# Substitutions in a minibinder against an anti-sigma factor antagonist

The target is an anti-sigma factor antagonist from Pseudomonadota.

Target sequence: MNIDVDRRDEAIVATVQAPRLDAAQASAFRTALLDVVKDGPTARLVLDLQAVKMIDSSGLGVLVSVLKSMGGRGSIAIAGASAAVQGVFKLTRLDRVFPLHDSVAAALAA

Starting binder sequence: PSEEDEELEKIAEYLEKQIEKHYEKGNLEDLLEFLKDLIDLIEDEKEDEEYLKILKEAVEKVKEIIKEEKEEEEE

Structure prediction before any mutation:
Amino acid sequence: MNIDVDRRDEAIVATVQAPRLDAAQASAFRTALLDVVKDGPTARLVLDLQAVKMIDSSGLGVLVSVLKSMGGRGSIAIAGASAAVQGVFKLTRLDRVFPLHDSVAAALAA
Amino acid sequence: PSEEDEELEKIAEYLEKQIEKHYEKGNLEDLLEFLKDLIDLIEDEKEDEEYLKILKEAVEKVKEIIKEEKEEEEE
């Protein structure tokens, strides 16, 4: 899975370059995100989903499991998600766990 | 309040559809893991008590389906 990573002093910005985060992609997505956070489990991760058109419970499960691996001291914020993707987060109430922002810049300013 | 009840009903319908999808694909264990992890994340939030109930009911339904599948394979 292609994830572009930008490591900054205040956060890690990860841009997911896949159109779907579903069961077919879940294993690769999990492995890639765990690698991103492995050096700083207390890091602030900003996940840019602007290229993602669809996410289901398998993709959401990856996000939840990665957040749990960060031991309660790390965080994951979502940037650039489409209305359809935001709807899935809101429907599952995961927008309370993963704050949604219109852009990476907005997420970093929070 | 009827607005919260409508939201909870939509969540329940979504979960029913996810159970059906995962059953057809043969990956209900992935759904079970997701539901358990979600419960762990929100369990301490009092305002989510009705949602927690819906999630726990979905977990039990998924467990029962998985148990029935395993019994059929062994027989």

Every complex described here is a computed model, and every outcome is a prediction drawn from such models, not a measurement.

1. L41F and Y51F together give a better predicted binder than the starting design. On binder helix 2, L41 touches only the target's V64, whereas the larger F41 also reaches L67, K68 and V97. On helix 3, F51 lies against target T92 and R93 as the tyrosine did, but lacks the hydroxyl that hydrogen bonds to the T92 backbone. Elsewhere, binder I11 meets target T92, binder Y14 gains a hydrogen bond to the backbone of target S57, and binder E7 loses its salt bridge to R93. Added nonpolar contact may explain the gain, though this variant cannot divide the credit. Both substitutions are kept, and it becomes the reference, the best design so far, on which the next variant is built and against which it is judged.

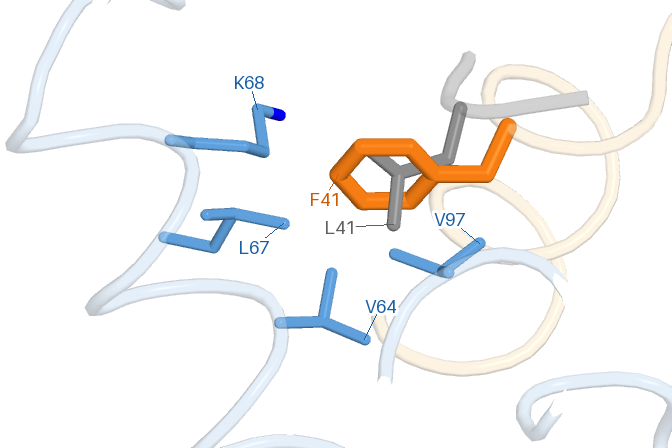
Binder substitution L41F, with the old side chain in gray, the new one in orange, and target residues V64, L67, K68 and V97 in blue. These views use one predicted model apiece and draw its polar contacts as dashes; a bond that most other predictions lack is treated as absent in the text.

2. I42H leaves predicted binding about where it was. In a binder loop, I42 only grazes the target's R93 and R96, while histidine rests against R93 and hydrogen bonds to its backbone. Binder E7 and E47 gain salt bridges to R93 and R96 respectively, and binder I11 loses contact with target T92. The new polar interactions may do little more than replace those these groups would make with water. The reference keeps I42.

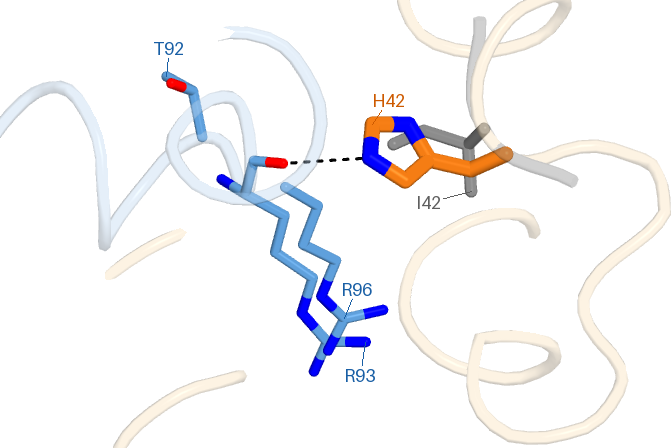
Binder substitution I42H, shown with target T92, R93 and R96.

3. With Q18Y and F51M, the variant is far inferior by the score. In the reference, Q18 on binder helix 1 sits against the target's S57 and hydrogen bonds to it, while binder F51 covers target T92 and R93. The variant cannot be placed reliably on the target, so its contacts are unknown. Tyrosine might crowd S57, or flexible methionine might be a poor stand-in for a flat ring, but the two effects cannot be separated. Neither substitution is kept.

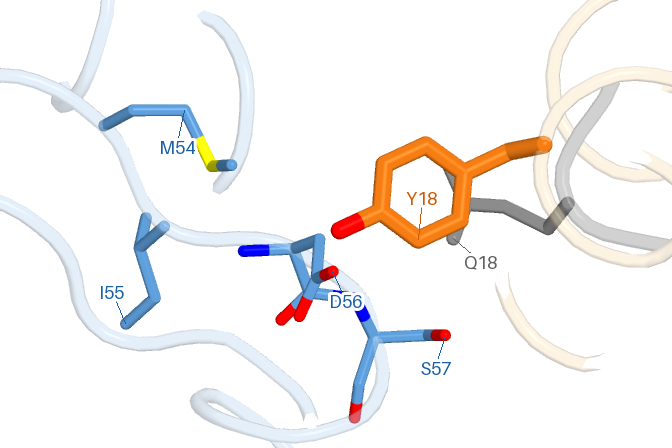
Binder substitution Q18Y, with the variant overlaid on the reference pose, beside target M54, I55, D56 and S57.

4. Combining I11V with L38M makes neither a better nor a poorer predicted binder. On binder helix 1, the shorter V11 still touches the target's L91 but no longer reaches T92. On helix 2, M38 contacts target T92 where L38 contacted L94, and binder Y14 also comes to meet T92. Nonpolar contact seems to be redistributed with little net effect, although opposing effects could be cancelling. The reference is unchanged.

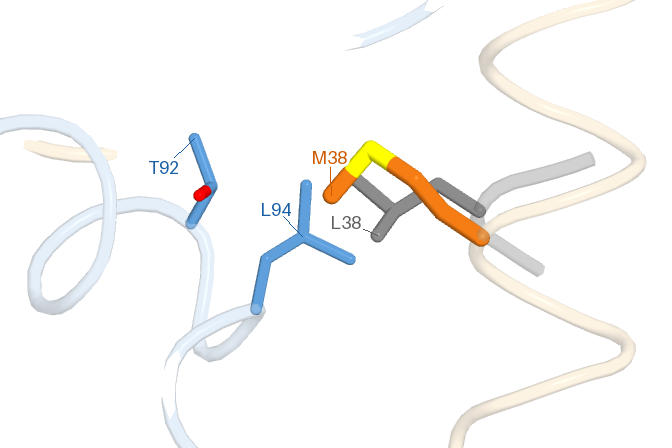
Binder substitution L38M, shown with target T92 and L94.

5. K21A is about level with the reference by the score. K21, on binder helix 1, forms a salt bridge with the target's D56, and alanine makes no lasting contact in its place. This suggests that the ion pair adds little, as is common when a flexible lysine must give up water and mobility to form one. The substitution is not carried forward.

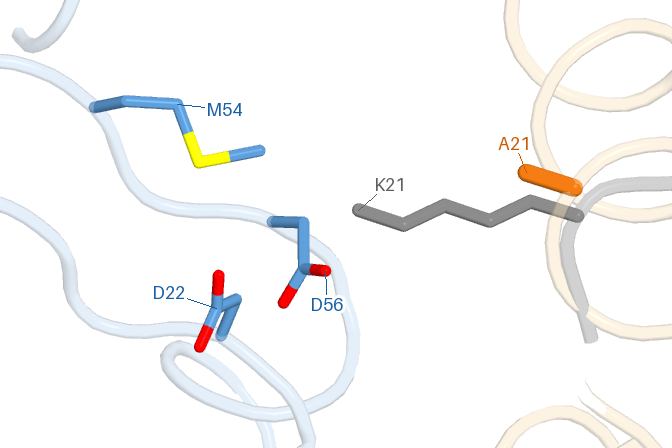
Binder substitution K21A, shown with target D22, M54 and D56.

6. H22F produces a much poorer predicted binder. H22, on binder helix 1, hydrogen bonds to the target's S57, and with phenylalanine there the model finds no dependable arrangement of the complex. The new ring is larger, nonpolar and unable to make that bond. This variant alone cannot tell whether the trouble lies in the added bulk or in the lost polarity. The reference keeps H22.

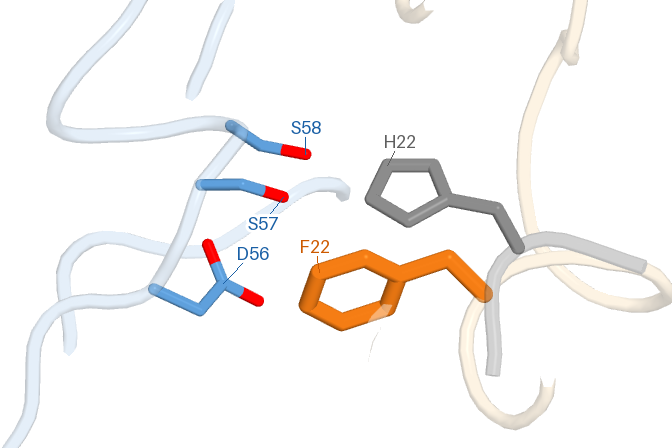
Binder substitution H22F, with the variant overlaid on the reference pose, beside target D56, S57 and S58.

7. I11L is superior to the reference by the score. On binder helix 1, I11 touches the target's L91 and T92, whereas L11 touches only L91, so the contacts do not explain the gain. Leucine branches farther from the backbone than isoleucine or valine and generally suits a helix better. That could be the reason, and it would fit the lack of improvement with valine in variant 4. The design with L11 becomes the reference.

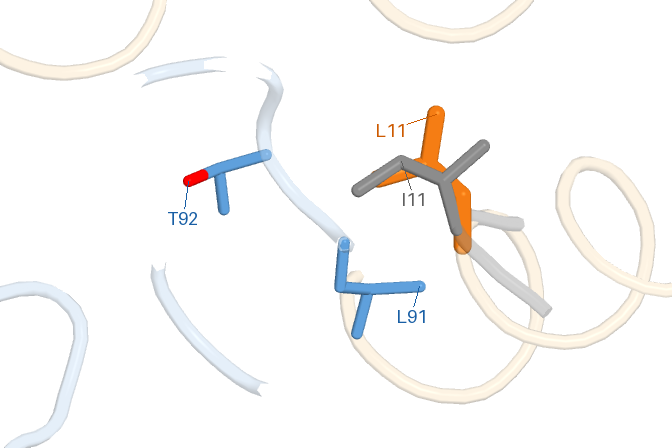
Binder substitution I11L, shown with target L91 and T92.

8. E69A makes no appreciable difference to predicted binding. This position lies on binder helix 3, and neither glutamate nor alanine keeps up any contact with the target. Removing a charge away from the interface would be expected to matter little as long as the fold tolerates it. E69 stays in the reference.

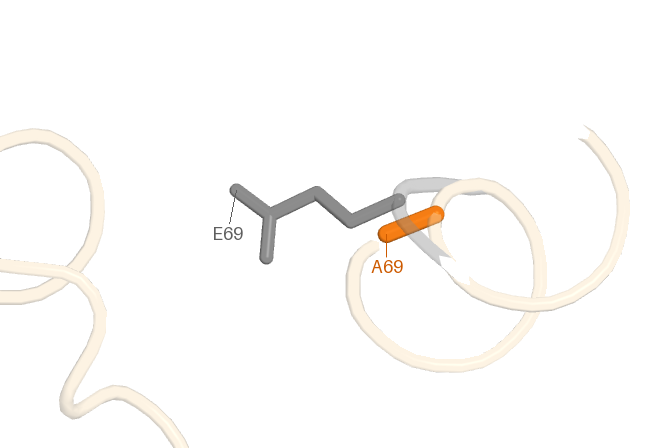
Binder substitution E69A, with no target residue near enough to be drawn.

9. F51E leaves the design far inferior by the score. The F51 ring on binder helix 3 lies against the target's T92 and R93. Glutamate stays against R93 and forms a salt bridge with it but loses T92, which binder Y14 now touches. A nearby arginine can make an acid look attractive, yet the ion pair apparently cannot repay the loss of a broad nonpolar surface and the cost of drawing a charge out of water. The substitution is dropped.

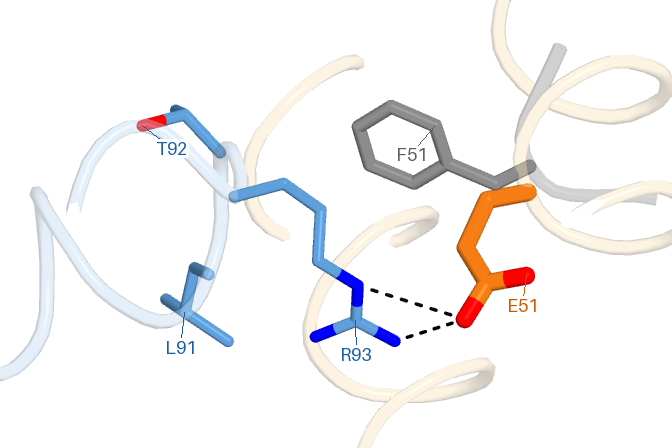
Binder substitution F51E, shown with target L91, T92 and R93.

10. F51Y, which restores the starting residue, gives a poorer predicted binder. Tyrosine keeps the ring's contacts with the target's T92 and R93 and regains the hydrogen bond to the T92 backbone. A plausible reading is that partly burying the hydroxyl costs more than this bond returns. Because only position 51 changes, the result supports Y51F as a contributor in variant 1. The loss is also smaller than with glutamate, consistent with the ring itself being useful. The reference keeps F51.

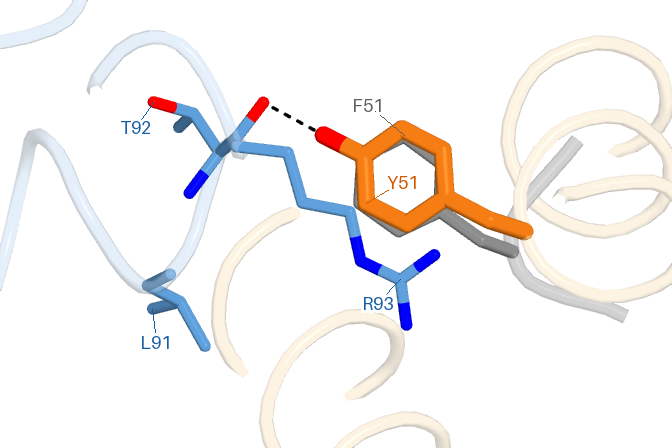
Binder substitution F51Y, shown with target L91, T92 and R93.

11. The D48Q variant is inferior by the score. D48, on binder helix 3, forms salt bridges with both R93 and R96 of the target. Neutral glutamine leans on R93 and hydrogen bonds to it, while binder E45 takes up a salt bridge with R96. Both arginines still have partners, so the decline suggests that a negative charge placed to serve them together is worth more than these replacements. D48 is retained.

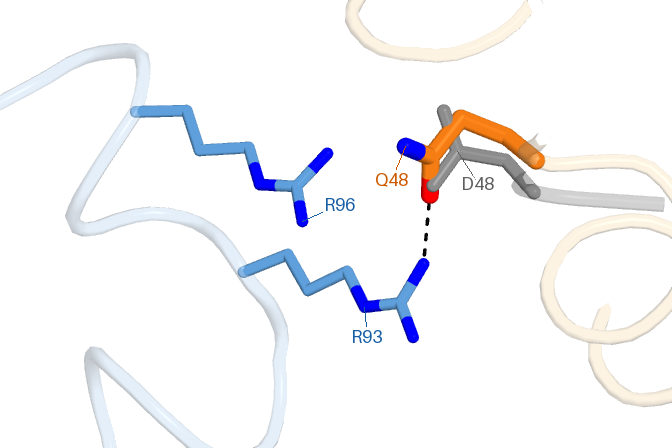
Binder substitution D48Q, shown with target R93 and R96.

12. L38F makes a far poorer predicted binder. In the reference, L38 on binder helix 2 nestles against the target's T92 and L94, but the variant yields no trustworthy complex from which to read new contacts. Flexible methionine is tolerated here in variant 4, alongside I11V, so the likely problem is a wide, rigid ring in a space suited to an aliphatic chain. The reference keeps L38.

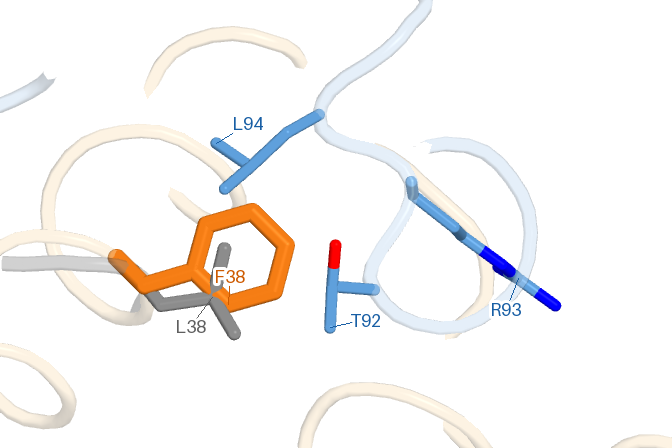
Binder substitution L38F, with the variant overlaid on the reference pose, beside target T92, R93 and L94.

13. By the score, H22R is greatly inferior to the reference. It replaces the histidine on binder helix 1 that hydrogen bonds to the target's S57, and again the binder's position on the target becomes uncertain. Arginine can donate hydrogen bonds, so polarity alone does not appear to satisfy this site. Like phenylalanine it is larger than histidine, which points to crowding as a possible shared cause. The substitution is not kept.

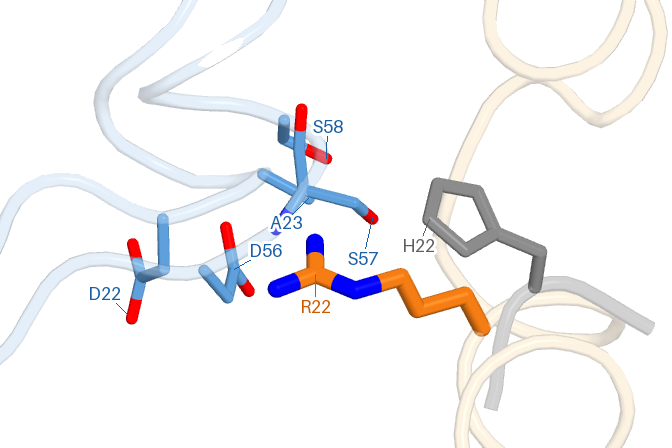
Binder substitution H22R, with the variant overlaid on the reference pose, beside target D22, A23, D56, S57 and S58.

14. Y14W yields a better predicted binder. Y14, on binder helix 1, touches the target's L91 and hydrogen bonds to the backbone of S57. Tryptophan gives up that bond but spreads across target D56, S57, L60, V88, L91 and T92. Its larger ring system spans the surface from the S57 region to the helix carrying L91, and covering those nonpolar side chains probably outweighs the lost bond. The design with W14 becomes the reference.

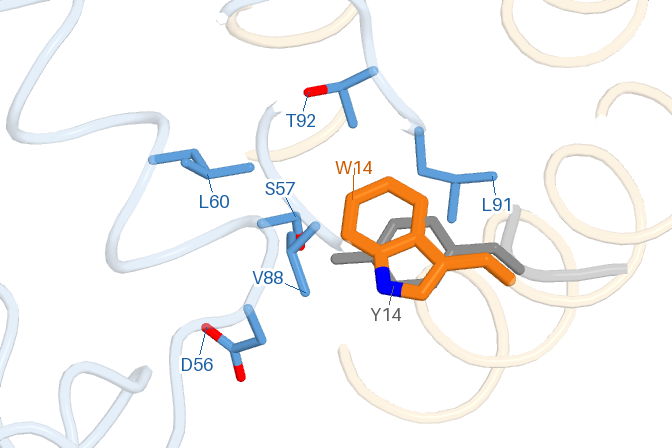
Binder substitution Y14W, shown with target D56, S57, L60, V88, L91 and T92.

15. L31E and F41L, both on binder helix 2, together come out about even with the reference by the score. L31 only brushes the target's S57, whereas E31 hydrogen bonds to it, and binder H22 shifts its hydrogen bond from target S57 to S58. L41 keeps contact with target V64 but lacks the ring's reach to L67 and V97, and binder L38 loses target T92. Either the ring at position 41 contributes little or E31 makes up for its loss, and the pair does not settle which. The reference keeps L31 and F41.

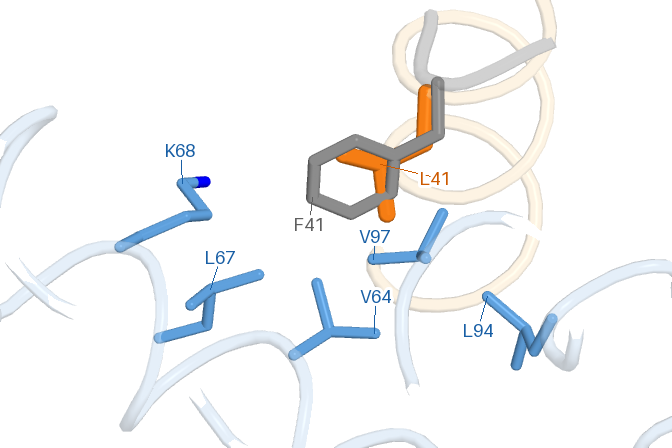
Binder substitution F41L, shown with target V64, L67, K68, L94 and V97.

16. With D48Y, the design is a poorer predicted binder. Tyrosine on binder helix 3 lies against the target's R93 and R96 and hydrogen bonds to R96, replacing the aspartate's salt bridges to both. Binder E45 again pairs with R96, binder F41 gains contact with target L94, and binder L38 loses T92. As with glutamine, a neutral residue falls short despite making real contacts in the model, which strengthens the inference that charge matters here. D48 stays.

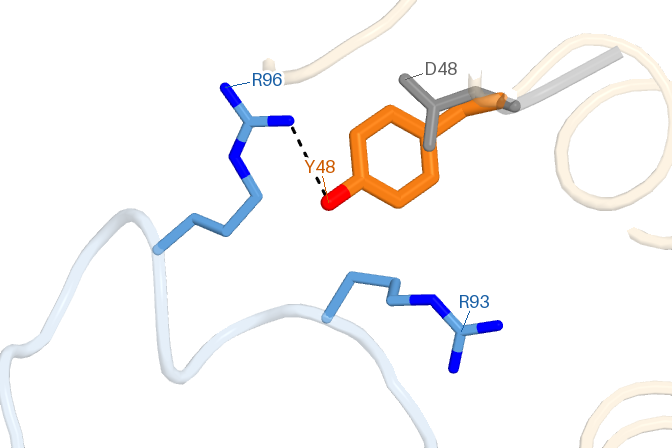
Binder substitution D48Y, shown with target R93 and R96.

17. H22A proves superior by the score. On binder helix 1, alanine gives up the histidine's hydrogen bond to the target's S57 and has no persistent target contact of its own, and binder K25 loses contact with target A23. These losses do not explain the improvement. Taken with the phenylalanine and arginine variants, the result suggests that small size matters more here than hydrogen bonding, and alanine's preference for helices may also help. The substitution is kept.

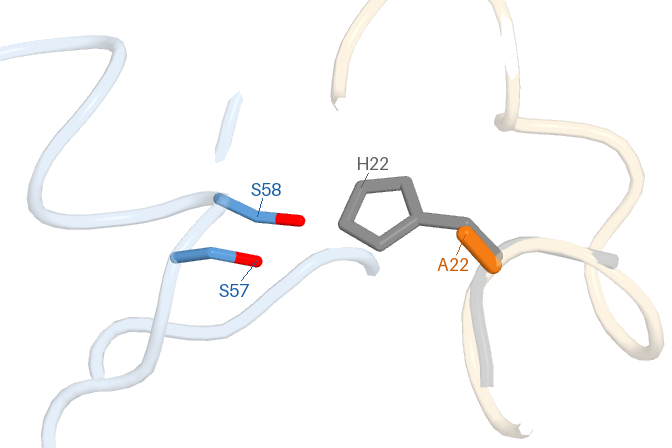
Binder substitution H22A, shown with target S57 and S58.

Variant 17 is the best design overall. It carries I11L, Y14W, H22A, L41F and Y51F, has a confidently modelled interface, and is a far better predicted binder than the starting design.

Final binder sequence: PSEEDEELEKLAEWLEKQIEKAYEKGNLEDLLEFLKDLIDFIEDEKEDEEFLKILKEAVEKVKEIIKEEKEEEEE

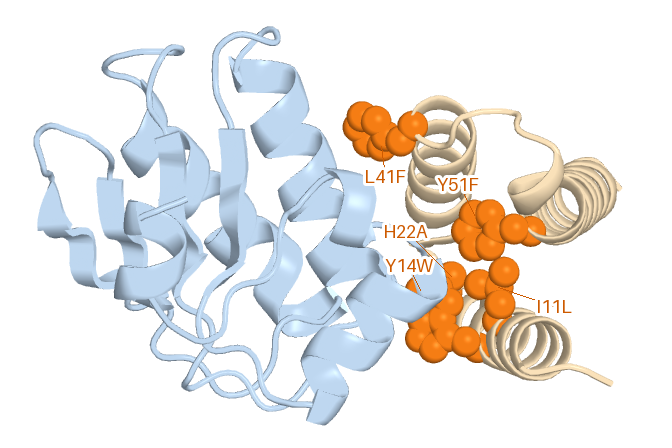
The whole final complex, with the target in pale blue, the binder in pale orange, and the side chains that differ from the start as orange spheres.

Against this target, the predictions favor a well-fitted nonpolar face. On the binder, that means a broad tryptophan at 14 reaching target L60, V88 and L91, leucine at 11 against L91, an aliphatic chain at 38 against T92 and L94, and phenylalanine at 51 against T92 and R93. Binder F41 covers target V64 and V97, though its advantage over leucine is never isolated. Binder F34 contacts target S57, L60, G61 and L94 but is never varied.

Among polar positions, the predictions most clearly favor aspartate at binder 48, paired with target R93 and R96. The final model also has binder Q18 hydrogen bonded to target S57, and salt bridges from binder E4 and D37 to target R93 and K68 respectively, none of them tested alone. The bridge from binder K21 to target D56 appears dispensable. At binder position 22, the predictions favor a small residue such as alanine. They disfavor bulky residues there, phenylalanine at 38, neutral replacements at 48, and a hydroxyl or acid at 51, even when it adds a hydrogen bond or salt bridge.